# A nanobody against the Rothia RNA polymerase beta subunit

An arginine close to the end of the target chain, flanked by another arginine and an aspartate, lay in the midst of the site studied here. The target was DNA-directed RNA polymerase subunit beta from Rothia, possibly just one domain of it, and the binder was a 119-residue nanobody. All structures and changes in binding described here were computed, and none was measured.

Target sequence: MSERERAETAQTQPEQQTQPEAQNQPEVGSQPGGLTPVERRILEVERRRFKHQGSKEKAIIAAGFTPIAYYQRLNVMLDDERVRAAAPQIIDVLRARRDTD

Starting nanobody: QVQLVESGGGLVQAGGSLRLSCGASGTTFSPSLMGWYRQASGKQRELVASISLLGSTNYADSVKGRFTISRDNAKNTVYLQMNSLKPEDTAVYYCKAVFLIGGGFLRYWGQGTQVTVSS

The two are predicted to dock like this:
């Protein structure tokens, strides 16, 4: 049985769990300086360069997000000093772009 | 279509107070940054105060301690409480909102509200 079929079957199991996987990690009081798995996946997309917005949107979806949820979460991350400390090159660039005009 | 509407401007005596409001409509997104700029006659537009989604603020030195920016994320509204007003604060005040959408930042401006501080 293929790995994809097992994953699909596990996801359709209505047992209870309910929460897809990345949510296996509770966001309880993030460790100082640590990134959650959700934050890491978002930053990995942000490290990449895309020529076209459609290509970035596909990467966002492949990382497990809708585009709306992705940008809402990234928006919160921009102001989080814990996230900035862990990824200053990404966060500082995005903040500068936000604050310019 | 995102629209920003300012209110609360007017004429006030030096030493007085005004509270500006600016609501963003036409979107379900919260702005990444909201802020107030002002432009006095014959001068360049300058930042007065800004506030990020989680509440980090930035103020021009000329207004620190007298002005307070705040926002209500449920209403997509930003406020500027202006105390101890001086004639030098006379200007048109503009609301700005910056949205992080689609891999970029989209910026919107209000039409401005006049604040006049008389001696």
């Amino acid at each position: 049985m293929s790995e994809r079929e097992r994953a699909e079957t596990a996801q359709t199991q209505p047992e209870q769990q309910t929460q897809p996987e990345a949510q296996n990690q509770p966001e309880v009081g993030s460790q100082p300086g640590g990134l959650t798995p959700v934050e890491r996946r978002i930053l990995e997309v942000e490290r990449r360069r895309f020529k076209h917005q459609g290509s970035k949107e596909k990467a966002i979806i492949a990382a497990g997000f809708t585009p709306i949820a992705y940008y809402q979460r990234l928006n919160v991350m921009l102001d989080d000093e814990r996230v900035r400390a862990a990824a200053p090159q990404i966060i500082d660039v995005l903040r500068a772009r936000r604050d310019t005009d | 279509q995102v629209q920003l509407v300012e209110s609360g401007g007017g004429l006030v005596q030096a030493g007085g107070s005004l509270r500006l409001s600016c609501g963003a409509s036409g979107t379900t997104f919260s702005p990444s940054l909201m802020g107030w700029y002002r432009q006095a006659s014959g001068k360049q537009r300058e930042l007065v105060a800004s506030i990020s989604l989680l509440g980090s603020t930035n103020y021009a030195d000329s207004v620190k301690g007298r002005f307070t920016i705040s926002r209500d994320n449920a209403k997509n509204t930003v406020y500027l409480q202006m105390n101890s007003l001086k004639p030098e604060d006379t200007a048109v005040y503009y609301c700005k909102a910056v949205f992080l959408i689609g891999g970029g930042f989209l910026r919107y401006w209000g039409q401005g509200t006049q604040v006049t501080v008389s001696s």

Numbering runs sequentially along each chain, without an antibody scheme. In the starting model, CDR1 lay over the target's Ile68, Gln72, Asn75 and Arg98, CDR2 gathered around its Val76 and Asp79, and CDR3 stretched from its Gln53 and Tyr71 to the end of the chain. Every substitution was made in the nanobody, on the running best.

## The nonpolar contacts and the target's tail

Trial 1, p.Leu54Val/p.Leu100Glu, gave much lower predicted affinity. The binder's Leu54 had rested against the target's Val76 and Asp79, and its Leu100 against Tyr71, Leu74 and Asn75. The variant could not be placed reliably. Putting a carboxylate on that largely nonpolar patch was plausibly costly, although the shorter valine may have contributed.

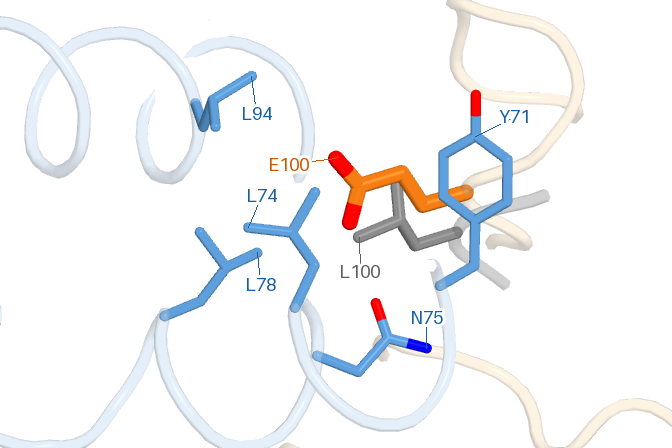
The p.Leu100Glu substitution near target Tyr71, Leu74 and Asn75, with the old side chain gray, the new one orange and target residues blue. Each close-up shows one of several predicted models, with close polar atoms joined by dashes; the description keeps to bonds found in a majority of the models.

In trial 2, p.Arg107His lowered predicted affinity. The binder's Arg107 had hydrogen-bonded to the backbone of target Arg97, Arg98 and Thr100, whereas histidine only grazed this stretch. Binder Leu53 and Leu54 also lost their backbone hydrogen bonds to target Asp79. Arginine's reach and spread of donors probably suited the carbonyls at the helix end better than a short ring did.

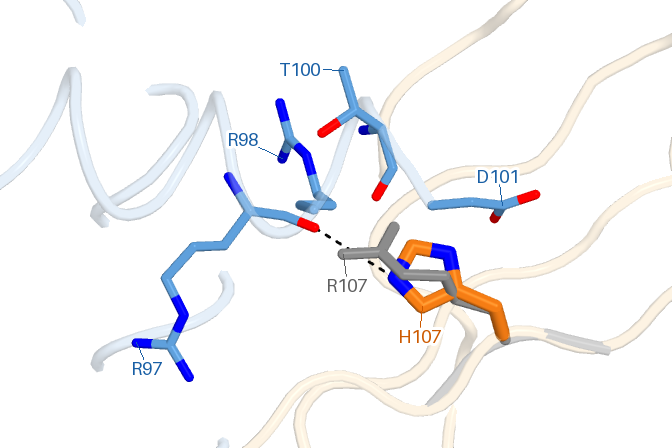
The p.Arg107His substitution beside target Arg97, Arg98, Thr100 and Asp101, with the old binder laid onto the new pose.

Predicted affinity was much lower for p.Phe29Ser/p.Phe105Leu in trial 3. The binder's Phe29 had covered target Ile68 and Gln72, while its Phe105 had nestled among Leu78, Leu94, Arg97 and Arg98. No dependable pose emerged. Both replacements removed aromatic surface, and their effects could not be separated.

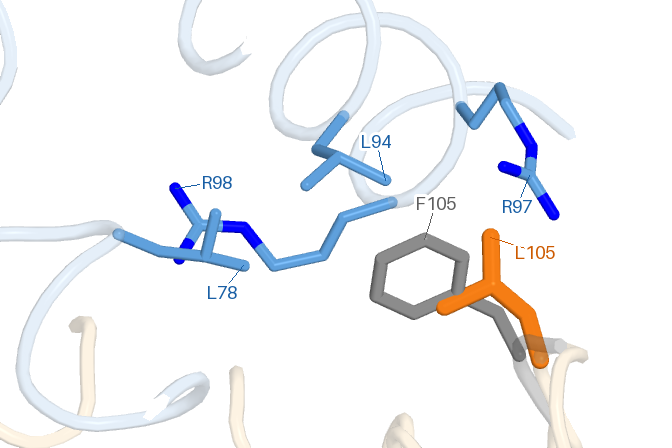
The p.Phe105Leu substitution among target Leu78, Leu94, Arg97 and Arg98, with the variant laid onto the earlier design's pose.

Trial 4 introduced p.Ser52Asn, and predicted affinity was essentially unchanged. Like serine, asparagine hydrogen-bonded to target Asp79, and it also lay more closely against that residue. Binder Leu54 lost its backbone bond to the same aspartate, so gain and loss may have cancelled. The running best kept serine.

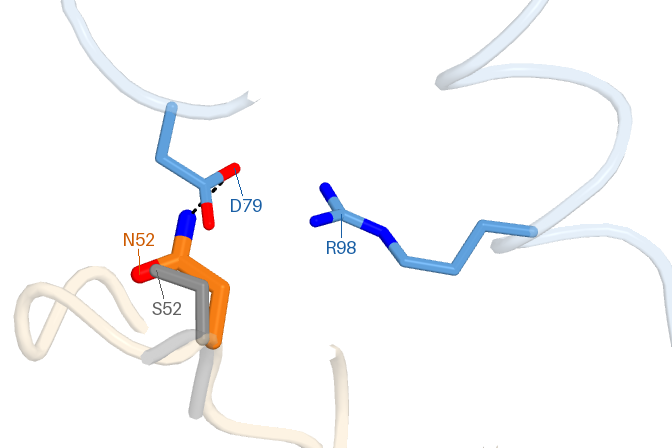
The p.Ser52Asn substitution near target Asp79 and Arg98.

With p.Leu33Ile/p.Ser52Gln/p.Ile101Ser/p.Arg107Asn, trial 5 had lower predicted affinity. Binder Ile33 preserved the contact with target Arg98, and position 101 stayed at the fringe of target Tyr71. However, binder Gln52 touched target Asp79 without a hydrogen bond, and Asn107 gave up arginine's bonds to the target backbone. Backbone bonds from binder Leu54 and Gly103 also disappeared. The loss at 107 echoed trial 2, but was not isolated here.

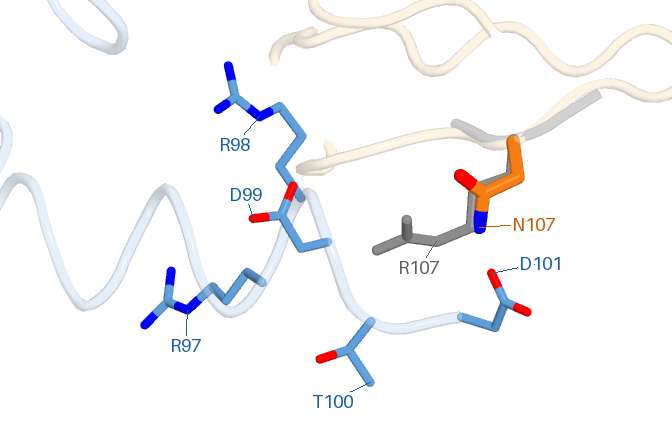
The p.Arg107Asn substitution beside target Arg97, Arg98 and Thr100.

## Around Asp99, Asp79 and Arg97

Trial 6 made p.Asn58Lys, and predicted affinity was higher. The binder's Asn58 had no consistent partner, but lysine formed a salt bridge with target Asp99, and the pose shifted. A long, positively charged side chain apparently suited the acidic end of the target. This variant became the running best.

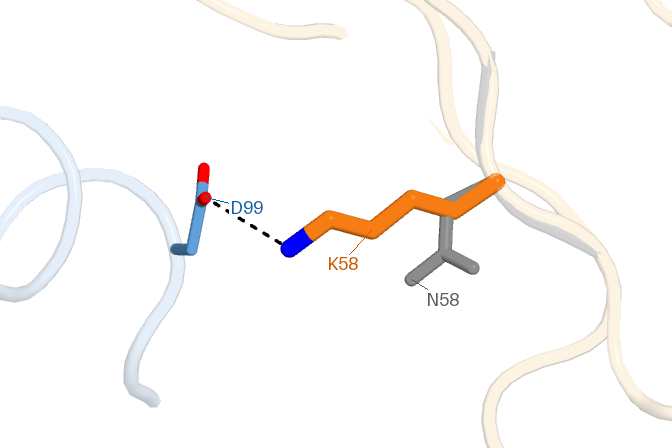
The p.Asn58Lys substitution near target Asp99, with the old binder laid onto the new pose.

For p.Pro31Ile/p.Leu53Ser/p.Val98Thr/p.Gly104Glu in trial 7, predicted affinity was higher. Binder Ile31 settled against target Asn75, which proline had only skimmed. Binder Ser53 gave up leucine's contacts with target Asn75 and Val76, but kept the backbone bond to Asp79 and added one from its hydroxyl, a natural partner for a carboxylate. Binder Thr98 sat more firmly against target Arg98, while Glu104 remained marginal to target Arg97.

The pose moved again, bringing binder Leu54 against target Val76 and Asp80, while binder Ser30 and Ser32 lost their hydrogen bonds to target Asn75. No single substitution could take the credit, and all four were carried forward.

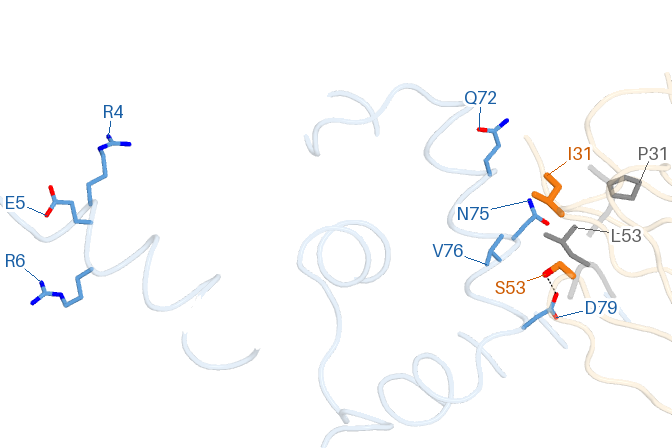
The p.Leu53Ser and p.Pro31Ile substitutions near target Gln72, Asn75, Val76 and Asp79.

Trial 8 combined p.Ser52Gln/p.Gly103Leu/p.Glu104Asp/p.Phe105Leu and had much lower predicted affinity. In the running best, the backbone of binder Gly103 hydrogen-bonded to target Tyr71 and Arg97, and Phe105 filled the patch at target Leu78 and Leu94. The variant found no convincing placement. Crowding at the glycine or loss of the ring could explain this, though the other changes could not be excluded.

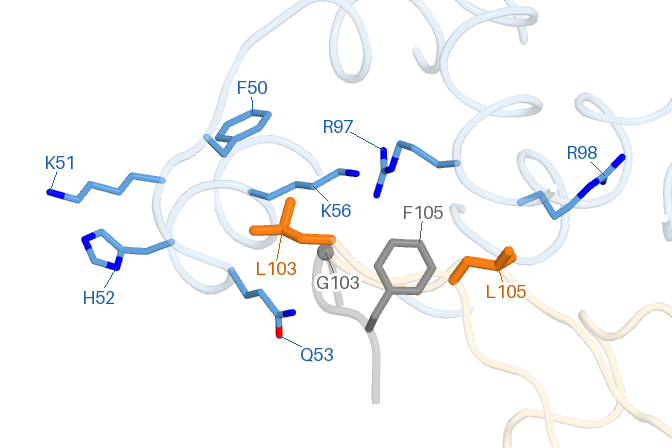
The p.Gly103Leu and p.Phe105Leu substitutions with target Gln53, Lys56, Arg97 and Arg98.

The pair p.Ser52Asn/p.Ile101Arg produced higher predicted affinity in trial 9. Binder Asn52 lay against target Asp79 much as serine had, and Arg101, like isoleucine, scarcely reached target Tyr71. These contacts did not explain the gain. Asparagine alone had been neutral in trial 4, but in a different background, so the arginine could not simply be credited. Both entered the running best.

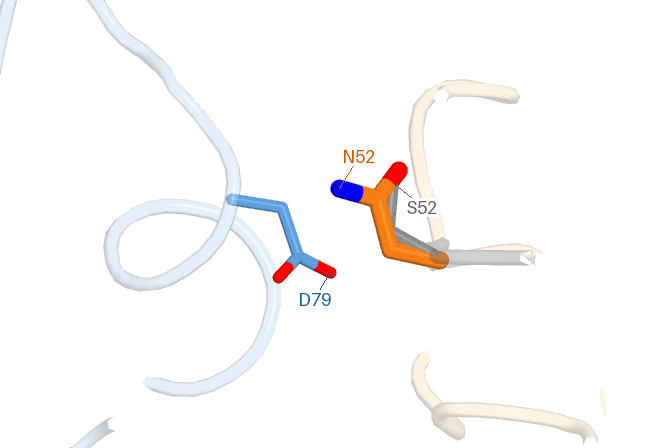
The p.Ser52Asn substitution beside target Asp79.

## CDR2 at Val76 and CDR3 at Leu94

In trial 10, p.Leu54His/p.Phe99Gln led to lower predicted affinity. Binder His54 retained leucine's contacts with target Val76, Asp79 and Asp80 and even added a hydrogen bond to the Asp79 backbone. Position 99 stayed peripheral to target Asn75. The contacts offered no clear cause, although either substitution could have cost something by replacing a hydrophobic side chain with a polar one.

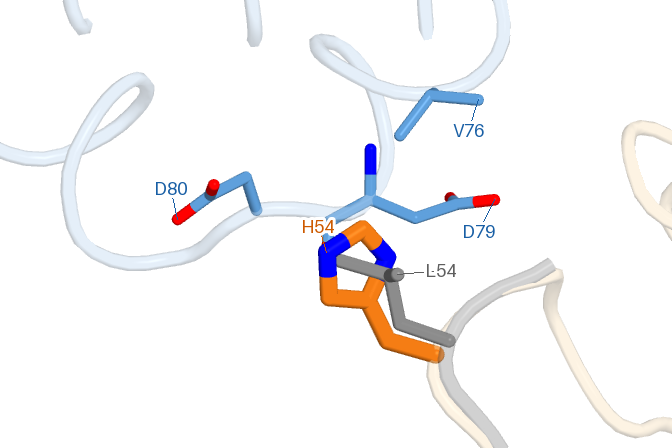
The p.Leu54His substitution against target Val76, Asp79 and Asp80.

Trial 11 changed only p.Ser53Tyr, and predicted affinity was much lower. The binder's tyrosine leaned on target Val76 and Asp79, but the side-chain and backbone hydrogen bonds that serine had made to Asp79 were gone. Leucine had earlier kept the backbone bond, suggesting that the large, rigid ring prevented a close approach that smaller residues allowed.

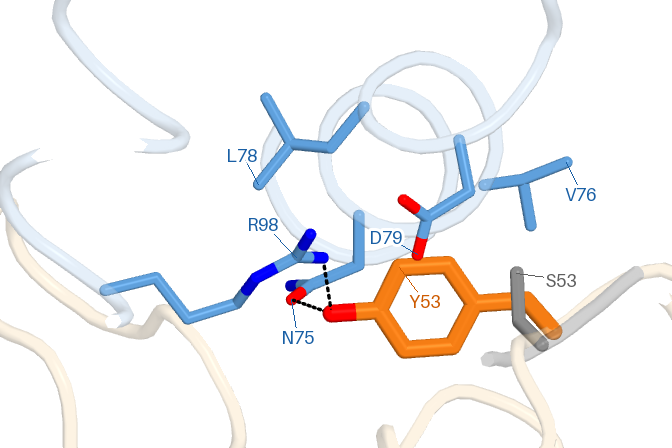
The p.Ser53Tyr substitution near target Asn75, Val76 and Asp79.

Predicted affinity was lower with p.Leu33Gly/p.Ser53Thr/p.Glu104Arg/p.Phe105Tyr in trial 12. Binder Thr53 preserved the bonds to target Asp79 and also touched Val76. Binder Tyr105 stayed against target Leu78, Arg97 and Arg98, trading nonpolar contact with Leu94 for a hydrogen bond to its backbone. Binder Gly33 lost the contact with target Arg98, and Arg104 found no stable partner. Uncovering that target arginine, or bringing positive charge near Arg97, may have outweighed the new contacts.

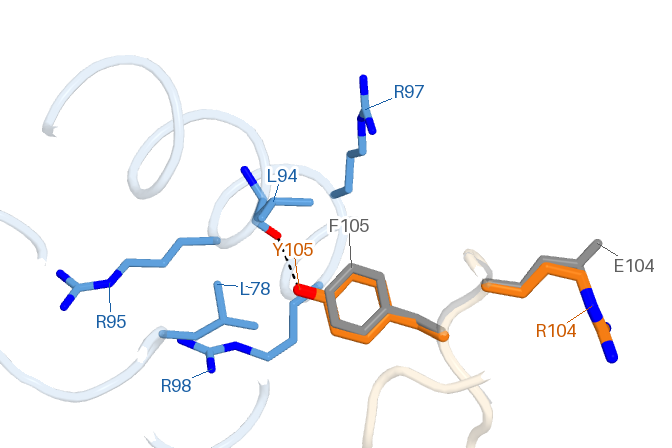
The p.Phe105Tyr and p.Glu104Arg substitutions near target Leu78, Leu94, Arg97 and Arg98.

Trial 13, p.Lys96Asn/p.Thr98Phe/p.Gly103Ser/p.Phe105Leu, showed much lower predicted affinity. It removed the binder lysine that formed a salt bridge with target Asp101, enlarged the residue facing target Arg98, and altered both the hydrogen-bonding glycine and the phenylalanine of CDR3. The pose was too uncertain to interpret. Every variant with Leu105 had now ended this way, though always with accompanying substitutions.

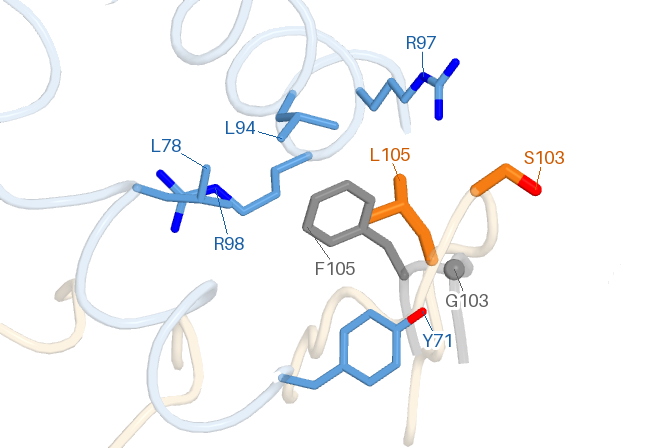
The p.Phe105Leu and p.Gly103Ser substitutions near target Tyr71, Leu78, Leu94 and Arg97.

## CDR1 at Asn75 and the CDR3 loop

The set p.Ile31Leu/p.Leu33Val/p.Phe99Ile/p.Gly103Val left predicted affinity much lower in trial 14. Binder Leu31 kept target Gln72 but lost Asn75, which binder Ile99 now touched, and Val33 stayed on target Arg98. Binder Val103 met target Gln53 and Lys56, retaining the backbone bond to Arg97 but losing the one to Tyr71.

Elsewhere, binder Gly102 gained bonds to target Lys56 and Tyr71, and the bridge from binder Lys58 to target Asp99, which had lapsed in the running best, reappeared. Binder Leu54 slipped off target Val76. The valine at 103 may have rearranged the loop, and the added contacts evidently did not compensate.

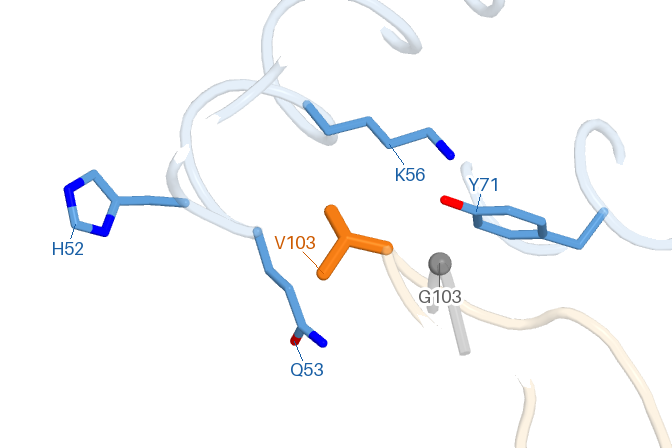
The p.Gly103Val substitution near target Gln53, Lys56 and Tyr71.

On its own in trial 15, p.Ile31Leu gave lower predicted affinity. Both binder side chains contacted target Gln72 and Asn75, so the partners alone did not account for the difference. Isoleucine's branch next to the backbone may have fitted the helix surface or steadied CDR1 better.

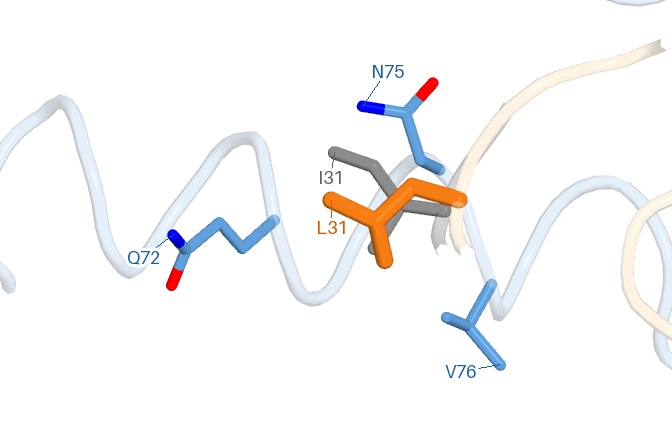
The p.Ile31Leu substitution against target Gln72, Asn75 and Val76.

Trial 16 made p.Thr98Arg, for which predicted affinity was lower. The binder's new arginine still lay against the target's Arg98 and added a hydrogen bond to the backbone of target Asp99. Crowding and repulsion between the arginines probably cost more than that bond returned, since compact, neutral valine and threonine had both been accommodated.

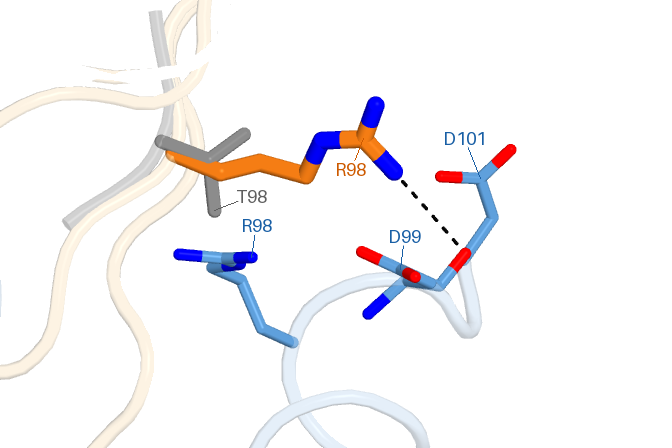
The p.Thr98Arg substitution near target Arg98, Asp99 and Asp101.

In trial 17, p.Leu54Ile/p.Phe99Leu/p.Arg101Pro/p.Gly102Met brought much lower predicted affinity. Binder Ile54 held on to target Asp79 but lost Val76 and Asp80. The three CDR3 replacements made only glancing contacts, and binder Tyr37 newly touched target Asp101. Poorer coverage by CDR2 may have combined with strain from adding a proline and removing a glycine in CDR3.

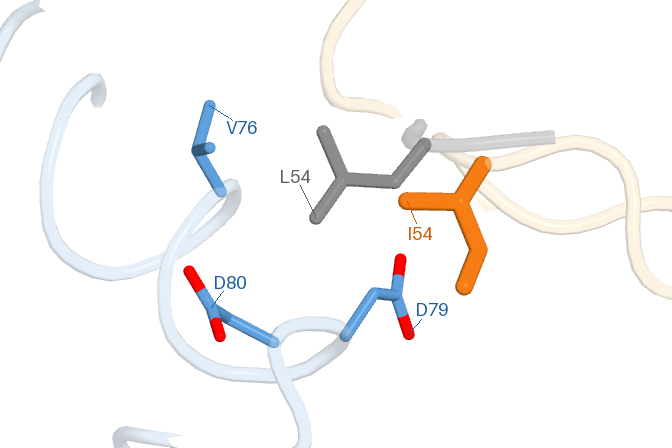
The p.Leu54Ile substitution near target Val76, Asp79 and Asp80.

## The interface as a whole

The best design overall came from trial 9 and carried p.Pro31Ile/p.Ser52Asn/p.Leu53Ser/p.Asn58Lys/p.Val98Thr/p.Ile101Arg/p.Gly104Glu. Its predicted affinity was much higher than that of the starting nanobody, and its interface was modelled with confidence.

Final nanobody: QVQLVESGGGLVQAGGSLRLSCGASGTTFSISLMGWYRQASGKQRELVASINSLGSTKYADSVKGRFTISRDNAKNTVYLQMNSLKPEDTAVYYCKATFLRGGEFLRYWGQGTQVTVSS

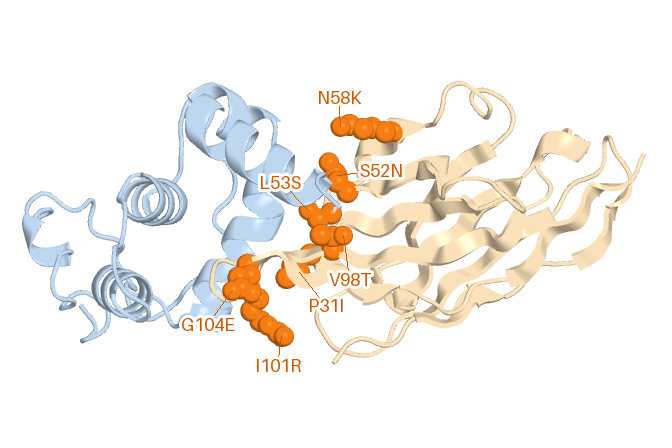
The final complex, with the target pale blue, the binder pale orange and side chains that differ from the start shown as orange spheres.

Around the target's Asp79, the predictions favored a small hydrogen-bonding residue at binder position 53, with serine or asparagine at 52 and leucine at 54 covering target Val76 and Asp80. Along the same helix, they preferred Ile31 over leucine against target Gln72 and Asn75, and retained binder Leu100 against target Tyr71 and Leu74.

Near the target's Arg97 and Arg98, they favored Phe105 reaching into the Leu78 and Leu94 patch, glycine at 103 for close backbone bonding, and uncharged Leu33 and Thr98. The acidic tail suited long, basic binder residues: Arg107 bonded to the target backbone, and both it and Lys96 paired with target Asp101. Lys58 helped when introduced, although its bridge to target Asp99 was absent from the final model.

The clearest things to avoid, according to single substitutions, were tyrosine at binder position 53, arginine at 98, histidine at 107 and leucine at 31. Combined substitutions also cautioned against a charge at 100, a side chain at 103 and loss of the ring at 105. An added hydrogen bond was no guarantee of higher predicted affinity, and the favored designs kept their close fit at both Asp79 and Arg98 of the target.